# Substitutions in a minibinder directed at PyrR

The target was the bifunctional protein PyrR from a Deltaproteobacteria bacterium.

Target sequence: MTTEKQLLLGKDDLAKAMTRMAHELIEKAGKVDDLALIGIRSRGVHIARRLARKIEELTKQTPPVGIIDVTLFRDDRPRDQTSAPAVAGEISVTVENKIAVLVDDVIFRGRTIRAAMEAVERLGHSNRILLVVLIDRGSRELPIRADIIGRNVEASDTQRVNVLLEESDGIDQVVVTPWDSRNVN

Starting minibinder sequence: SRYLEELAEEYKDHPAIKRFLNVLLGMNGYFPANEQNMDDIKEEIRKMSAEDLKELGKVIKRIKKYYKDEGYPIGVMEFFDYILLMIDYQLARQ

Computed backbone of the complex, before any changes:
Amino acid sequence: MTTEKQLLLGKDDLAKAMTRMAHELIEKAGKVDDLALIGIRSRGVHIARRLARKIEELTKQTPPVGIIDVTLFRDDRPRDQTSAPAVAGEISVTVENKIAVLVDDVIFRGRTIRAAMEAVERLGHSNRILLVVLIDRGSRELPIRADIIGRNVEASDTQRVNVLLEESDGIDQVVVTPWDSRNVN
Amino acid sequence: SRYLEELAEEYKDHPAIKRFLNVLLGMNGYFPANEQNMDDIKEEIRKMSAEDLKELGKVIKRIKKYYKDEGYPIGVMEFFDYILLMIDYQLARQ
């Protein structure tokens, strides 16, 4: 018997999580003017934009949202490359004298977040870095913890936590699925 | 996915490509580009020769076209675009 797909969060659950995370972020920031949200491509961007919209609904102020692509920053640093992750066709975000809020869908071993911190440093000198993740699935390999977590999930090495969002996937849901390594062949 | 299984059989005599396709098969049709999925992708790409990477690039483009023609959401095409980016990046390092 294969492990069945498990729905952890449906559309309404995700909406409630976004609202709670937005409230927590406002509380930690003190002032929305101090925030710069930095979505980690791919799905962190969608979450960051949703958070910004919710913050606007709650406070009538919209924090800026930037994009970081950390593919080139993880463990692969070849010869010197001068480009920082670019804002994809949107307004560039400054982190100078701001609280830089890294936003991602799932934190796993922590390597993506470490790379994102390096990318934020290249954007400027932030006063503080906060980490917001929708899902913490455990299995960390670095001493990194999110400041705001939508849902903690205890996932095994044989499981994957998949965040699906309307913007990219046509549906809002979080599912835990078996991971078939196929390492036997 | 039946498509990926057929493709893995097509490449049964190409160990590097077949291993890569087996990693994709292990994802059970869920292709979000997150740390969980991309760690295995990156590890396989790092092991491959320039010749194998060029062939893999062709294979990934075939897969992307298949899913695009089948009407899958944009997030699936984004996942395969990330793989193509990693291939190009690894080739530039060699």

All structures and binding outcomes described here came from computational prediction rather than measurement.

## E43D

The substitution E43D, in binder helix 3, left the modelled interaction essentially unchanged. Neither glutamate nor the shorter aspartate kept steady contact with the target. Elsewhere, binder K42 gained a salt bridge to target D75, and binder M86 lost contact with target T71. The starting design remained the template, the best sequence so far and the basis for comparison.

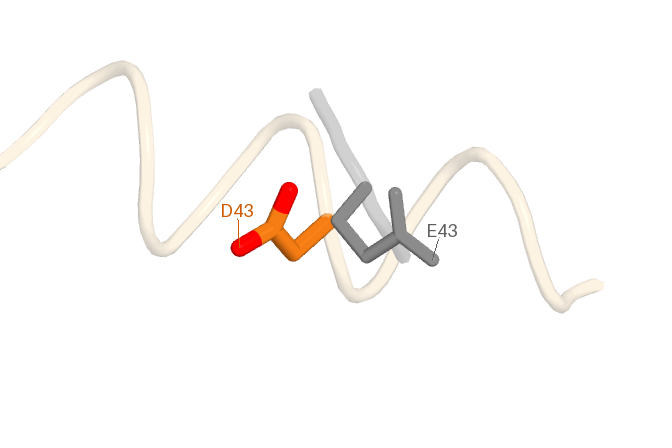
E43D, with the old side chain in gray and the new in orange; target residues, blue in other close-ups, are too distant to be drawn. Here and below, any dashes link polar atoms that lie close in one sampled model; the text goes by what most predictions agree on, which may be fewer bonds.

## Y30Q

With Y30Q, in a binder loop, the modelled interaction became much weaker. The tyrosine had hydrogen-bonded to target K5 and rested against K5 and the target's strand residues N162, L164, V175 and T177. The mutant could not be placed with confidence. Glutamine can also form hydrogen bonds, so the broad aromatic ring was probably the greater loss.

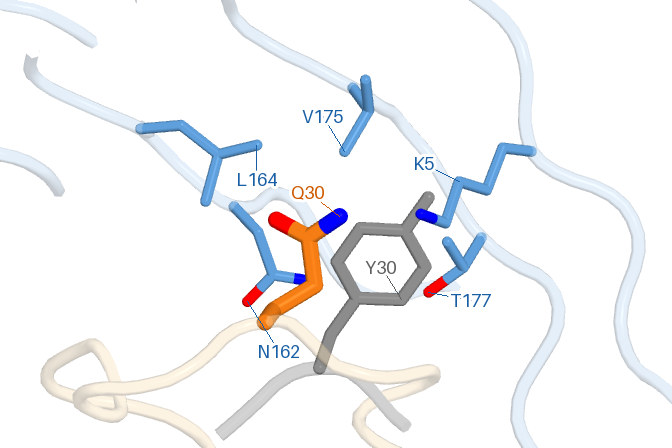
Y30Q beside target K5, N162, L164, V175 and T177.

## E35Y

E35Y, in binder helix 3, greatly weakened the modelled interaction. The glutamate had sat among target R74, F108, R109 and R111, hydrogen-bonding to the backbone of target G110 and R111. Backbone amides surrounded by arginines suit a carboxylate, and a bulky, neutral tyrosine presumably matched neither the space nor the charge. No reliable arrangement of the complex emerged.

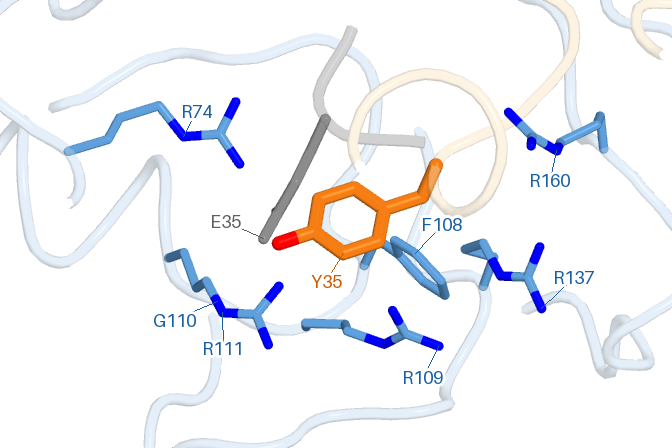
E35Y laid onto the template's pose, with target R74, F108, R109, G110, R111, R137 and R160.

## L85F and A92F

Combining L85F and A92F in binder helix 5 gave a weaker modelled interaction. Binder F85 reached target L72, where the leucine had made no lasting contact, but position 92 lost its backbone hydrogen bond to target R79. Binder R19 also gained contact with target V184. The added packing brought no net benefit, and neither substitution could be blamed separately.

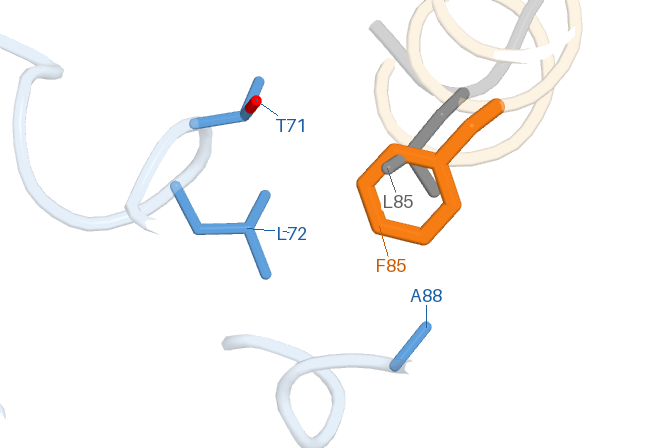
L85F near target T71, L72 and A88.

## E78R

The charge reversal E78R, in binder helix 5, made the modelled interaction far weaker. Glutamate had hydrogen-bonded to target S42, whereas the mutant's position on the target was uncertain. Because S42 lies between target R41 and R43, a longer, positive side chain may have met repulsion as well as forfeiting that bond.

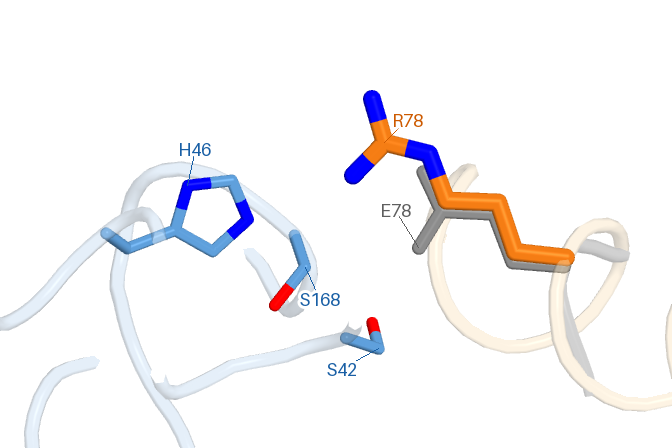
E78R laid onto the template's pose, with target S42, H46 and S168.

## N28D and E35Q

When the binder carried N28D in a loop and E35Q in helix 3, the modelled interaction weakened sharply. Binder N28 had hydrogen-bonded to the backbone of target P178, and binder E35 to that of target G110 and R111. The mutant's contacts could not be assigned reliably. Each substitution preserved shape while altering charge and hydrogen bonding, which suggested a polar cause without showing which position was responsible.

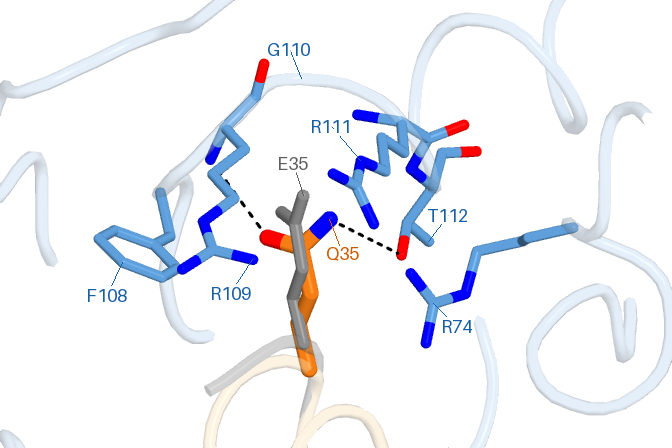
E35Q among target R74, F108, R109, G110, R111 and T112.

## E35V and G75D

E35V in binder helix 3, together with G75D in helix 5, produced a much weaker modelled interaction. No dependable binding geometry was found. Valine lacks the carboxylate that had engaged target G110 and R111. Binder G75 had made a backbone-to-backbone hydrogen bond with target S168, and an aspartate there might have been crowded, or repelled by target E167 and D169. Either change could have accounted for the loss.

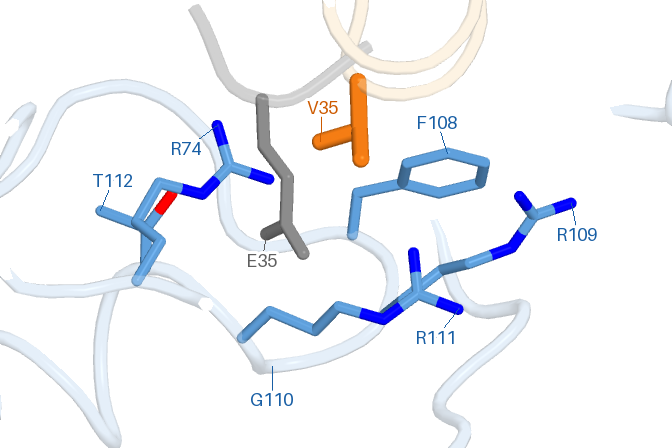
E35V laid onto the template's pose, with target R74, F108, R109, G110, R111 and T112.

## K42Y

K42Y, in binder helix 3, strengthened the modelled interaction. The lysine had formed a salt bridge with target D76 but lay close to the like charge of target R74. Tyrosine hydrogen-bonded to D76 and lay against it, plausibly keeping a useful partner while relieving the repulsion. Binder D39 switched its salt bridge from target R111 to R109, and binder E35 gained a hydrogen bond to the R109 backbone. This mutant became the template.

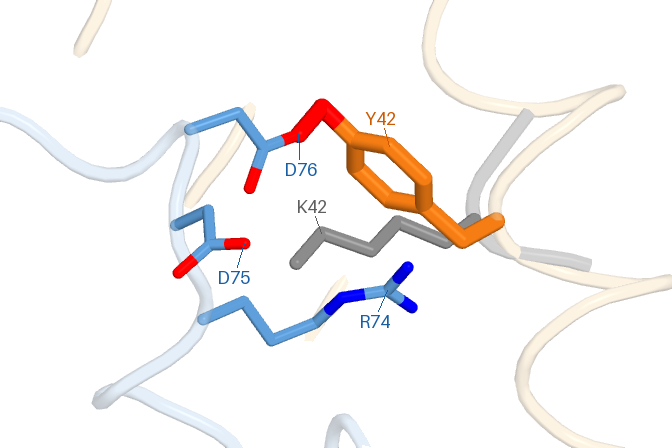
K42Y beside target R74, D75 and D76.

## R93K

After R93K, near the end of binder helix 5, the modelled interaction was about as strong as before. Arginine had leaned on target P78, whereas lysine only grazed target D76. Binder N22 gained contact with target N183, and binder Y30 lost contact with target N162. The arginine's packing seemed dispensable, but the substitution was not adopted.

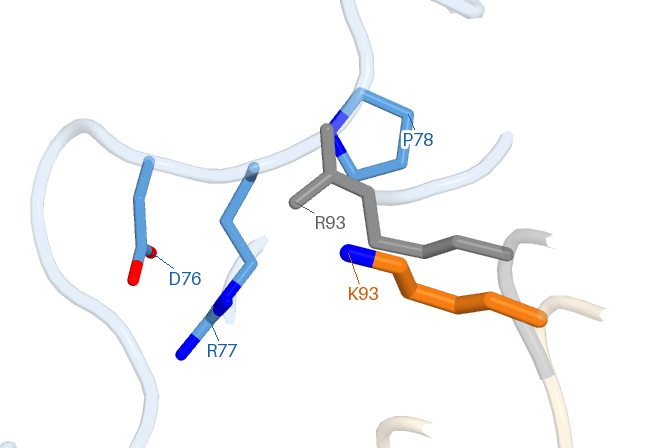
R93K near target D76, R77 and P78.

## R19T and N34M

The pairing of R19T in binder helix 2 with the loop substitution N34M weakened the modelled interaction. Position 19 had no steady partner before or after. Binder N34 had brushed target D105, V161 and N162, and methionine settled against N162. However, binder E35 lost its packing against target R109, and binder Y82 lost its hydrogen bond and packing with target D69. These indirect losses may have mattered, but could not be traced to either substitution.

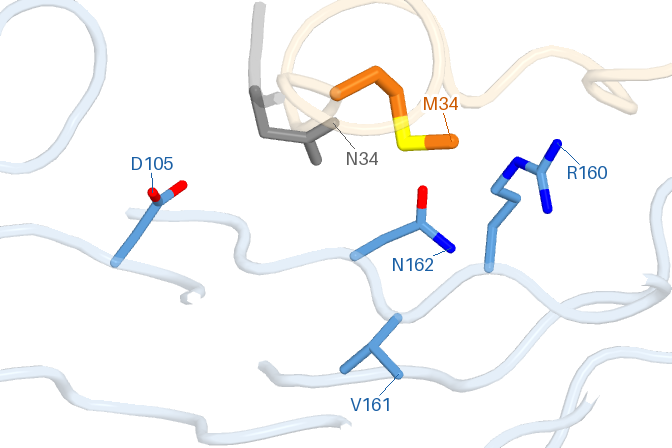
N34M with target D105, R160, V161 and N162.

## Q36L

In the mutant Q36L, altered in binder helix 3, the modelled interaction was far weaker. Glutamine had fitted against target F108, R137, R160 and V161, hydrogen-bonding to R137 and the V161 backbone. Leucine kept only the packing against F108 and R160, suggesting that this site needed a polar amide as well as bulk. Binder N28 and Y82 also lost their respective contacts with target P178 and D69.

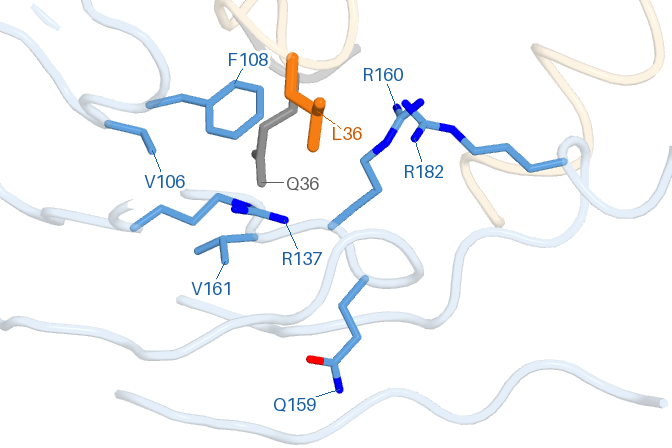
Q36L among target residues including F108, R137, R160 and V161.

## G26N

Introducing G26N into binder helix 2 made the modelled interaction stronger. Glycine had only skimmed the target's C-terminal segment. Asparagine lay against target W179 and hydrogen-bonded to target N183 and the D180 backbone, apparently filling unused space with a suitable polar group.

Binder R19 and V23 also gained contact with target V184, and binder P32 with target L164. Binder Y30 lost contact with target N162, and binder E35 its bond to the target R109 backbone. G26N joined K42Y in the template.

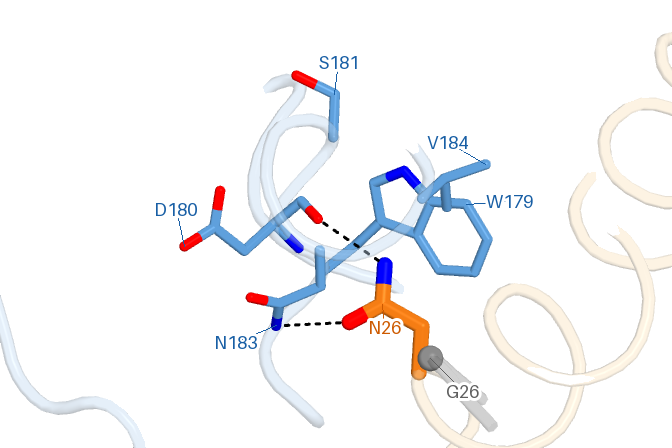
G26N beside target W179, D180, S181, N183 and V184.

## L85E

L85E, in binder helix 5, led to a weaker modelled interaction. In this template the leucine touched target L72. Glutamate gave up that nonpolar contact and brought a negative charge near target D69, which also lost its hydrogen bond with binder Y82. Repulsion was a likely cause, and new contacts from binder E35 to target R109 and binder Y89 to target L72 did not compensate.

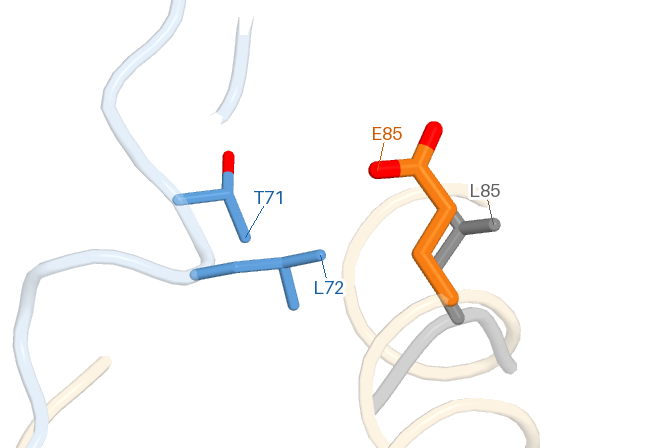
L85E near target T71 and L72.

## E43D in the K42Y, G26N template

Repeated in helix 3 of the updated binder, E43D made no appreciable difference to the modelled interaction. Once again, neither acid had a steady partner on the target. Binder E35 regained its bond to the target R109 backbone, while binder V23 lost contact with target W179. The template kept its glutamate.

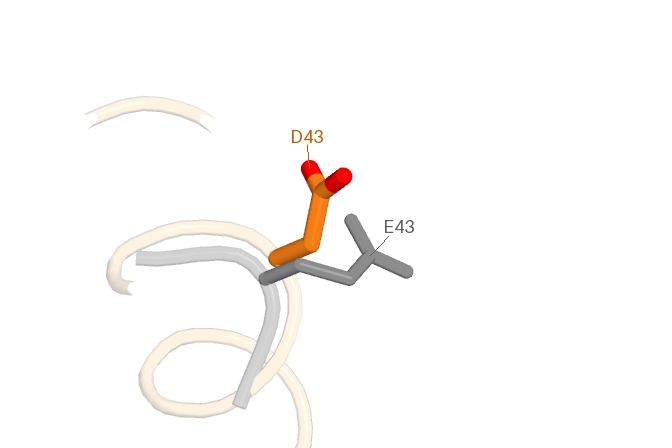
E43D, with no target residue near enough to be drawn.

## M86F

With M86F in binder helix 5, the modelled interaction stayed at about the same strength. Methionine had made only glancing contact with target L72, whereas phenylalanine lay against target T71 and L72. Covering more of this patch gave no evident advantage, and the substitution was not carried forward.

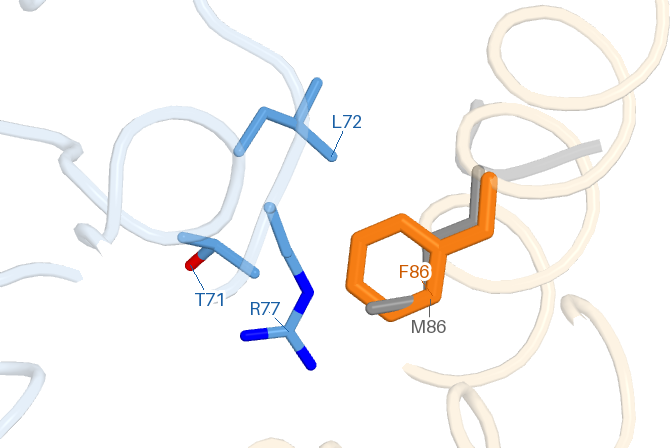
M86F with target T71, L72 and R77.

## F20L and P32V

Together, F20L in binder helix 2 and the loop substitution P32V yielded a stronger modelled interaction. Local contacts did not explain it: position 20 never steadily engaged the target, and valine kept the proline's contacts with target R43 and N162 while losing L164.

Farther away, binder N22 gained a hydrogen bond to the target N185 backbone, and binder R93 a salt bridge to target D76. Binder N28 lost its bond to target P178, and binder Y82 its packing against target D69. A small adjustment of the binder's fold was one possible cause. Both substitutions entered the template.

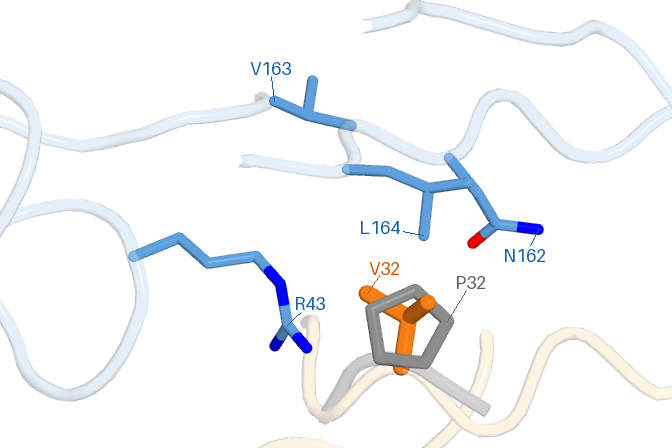
P32V beside target R43, N162, V163 and L164.

## A33Q and Q36M

A33Q in a binder loop, combined with Q36M in helix 3, left the modelled interaction weaker. Binder A33 had scarcely reached target R43, and glutamine added a hydrogen bond to the target S42 backbone. Methionine at position 36 preserved the packing against target F108, R137, R160 and V161, but not the hydrogen bonds. Binder D39 gained a salt bridge to target R111, while binder R93 lost its bridge to target D76. The parallel with Q36L pointed to the missing amide, although Q36M was not tested alone. The template was retained.

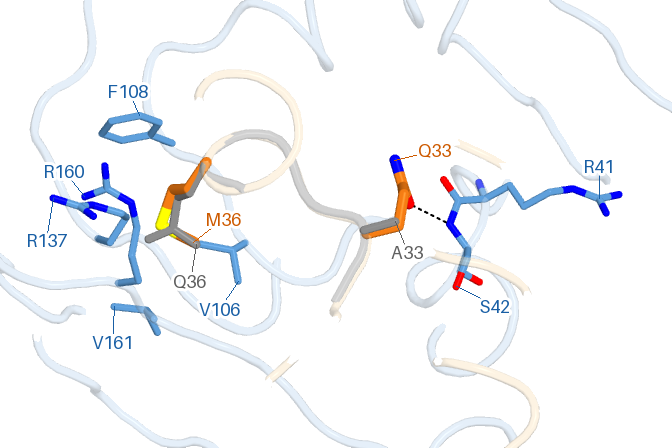
Q36M and A33Q with target R41, S42, V106, F108, R137, R160 and V161.

## The design carrying F20L, G26N, P32V and K42Y

The best design combined F20L, G26N, P32V and K42Y, and its modelled interaction was far stronger than that of the starting minibinder.

Final sequence: SRYLEELAEEYKDHPAIKRLLNVLLNMNGYFVANEQNMDDIYEEIRKMSAEDLKELGKVIKRIKKYYKDEGYPIGVMEFFDYILLMIDYQLARQ

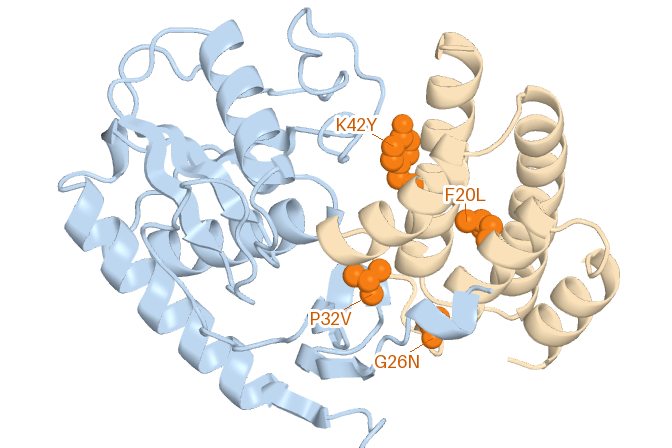
The final complex, with the target in pale blue, the binder in pale orange and the side chains that differ from the start as orange spheres.

## What the predictions favored

The predictions favored a polar face on binder helix 3, matched to the target's arginines and exposed backbone. It called for a carboxylate at position 35, directed at the backbone of target G110 and R111, and an amide at position 36 for target R137 and V161. Every mutant that altered either position weakened the modelled interaction. In the final design, binder D39 and D40 added salt bridges to target R109 and R160, though neither acid was varied. At binder position 42, near the opposite charges of target R74 and D76, a neutral, hydrogen-bonding tyrosine was preferred to lysine.

Around this center, the models favored an aromatic residue at binder position 30 over the target's strands, an acid at 78 for target S42, and asparagine at 26 against the target's C-terminal segment. Binder L20 and V32 were supported only as a pair. Glycine at binder position 75 seemed worth keeping for its close approach to target S168, although its contribution was never isolated.

The changes to avoid, on these predictions, were replacing the central hydrogen-bonding side chains with nonpolar ones and bringing like charges together, as with an acid at binder position 85 near target D69. Extra aromatic bulk along binder helix 5 brought no predicted gain, even where it touched more of the target.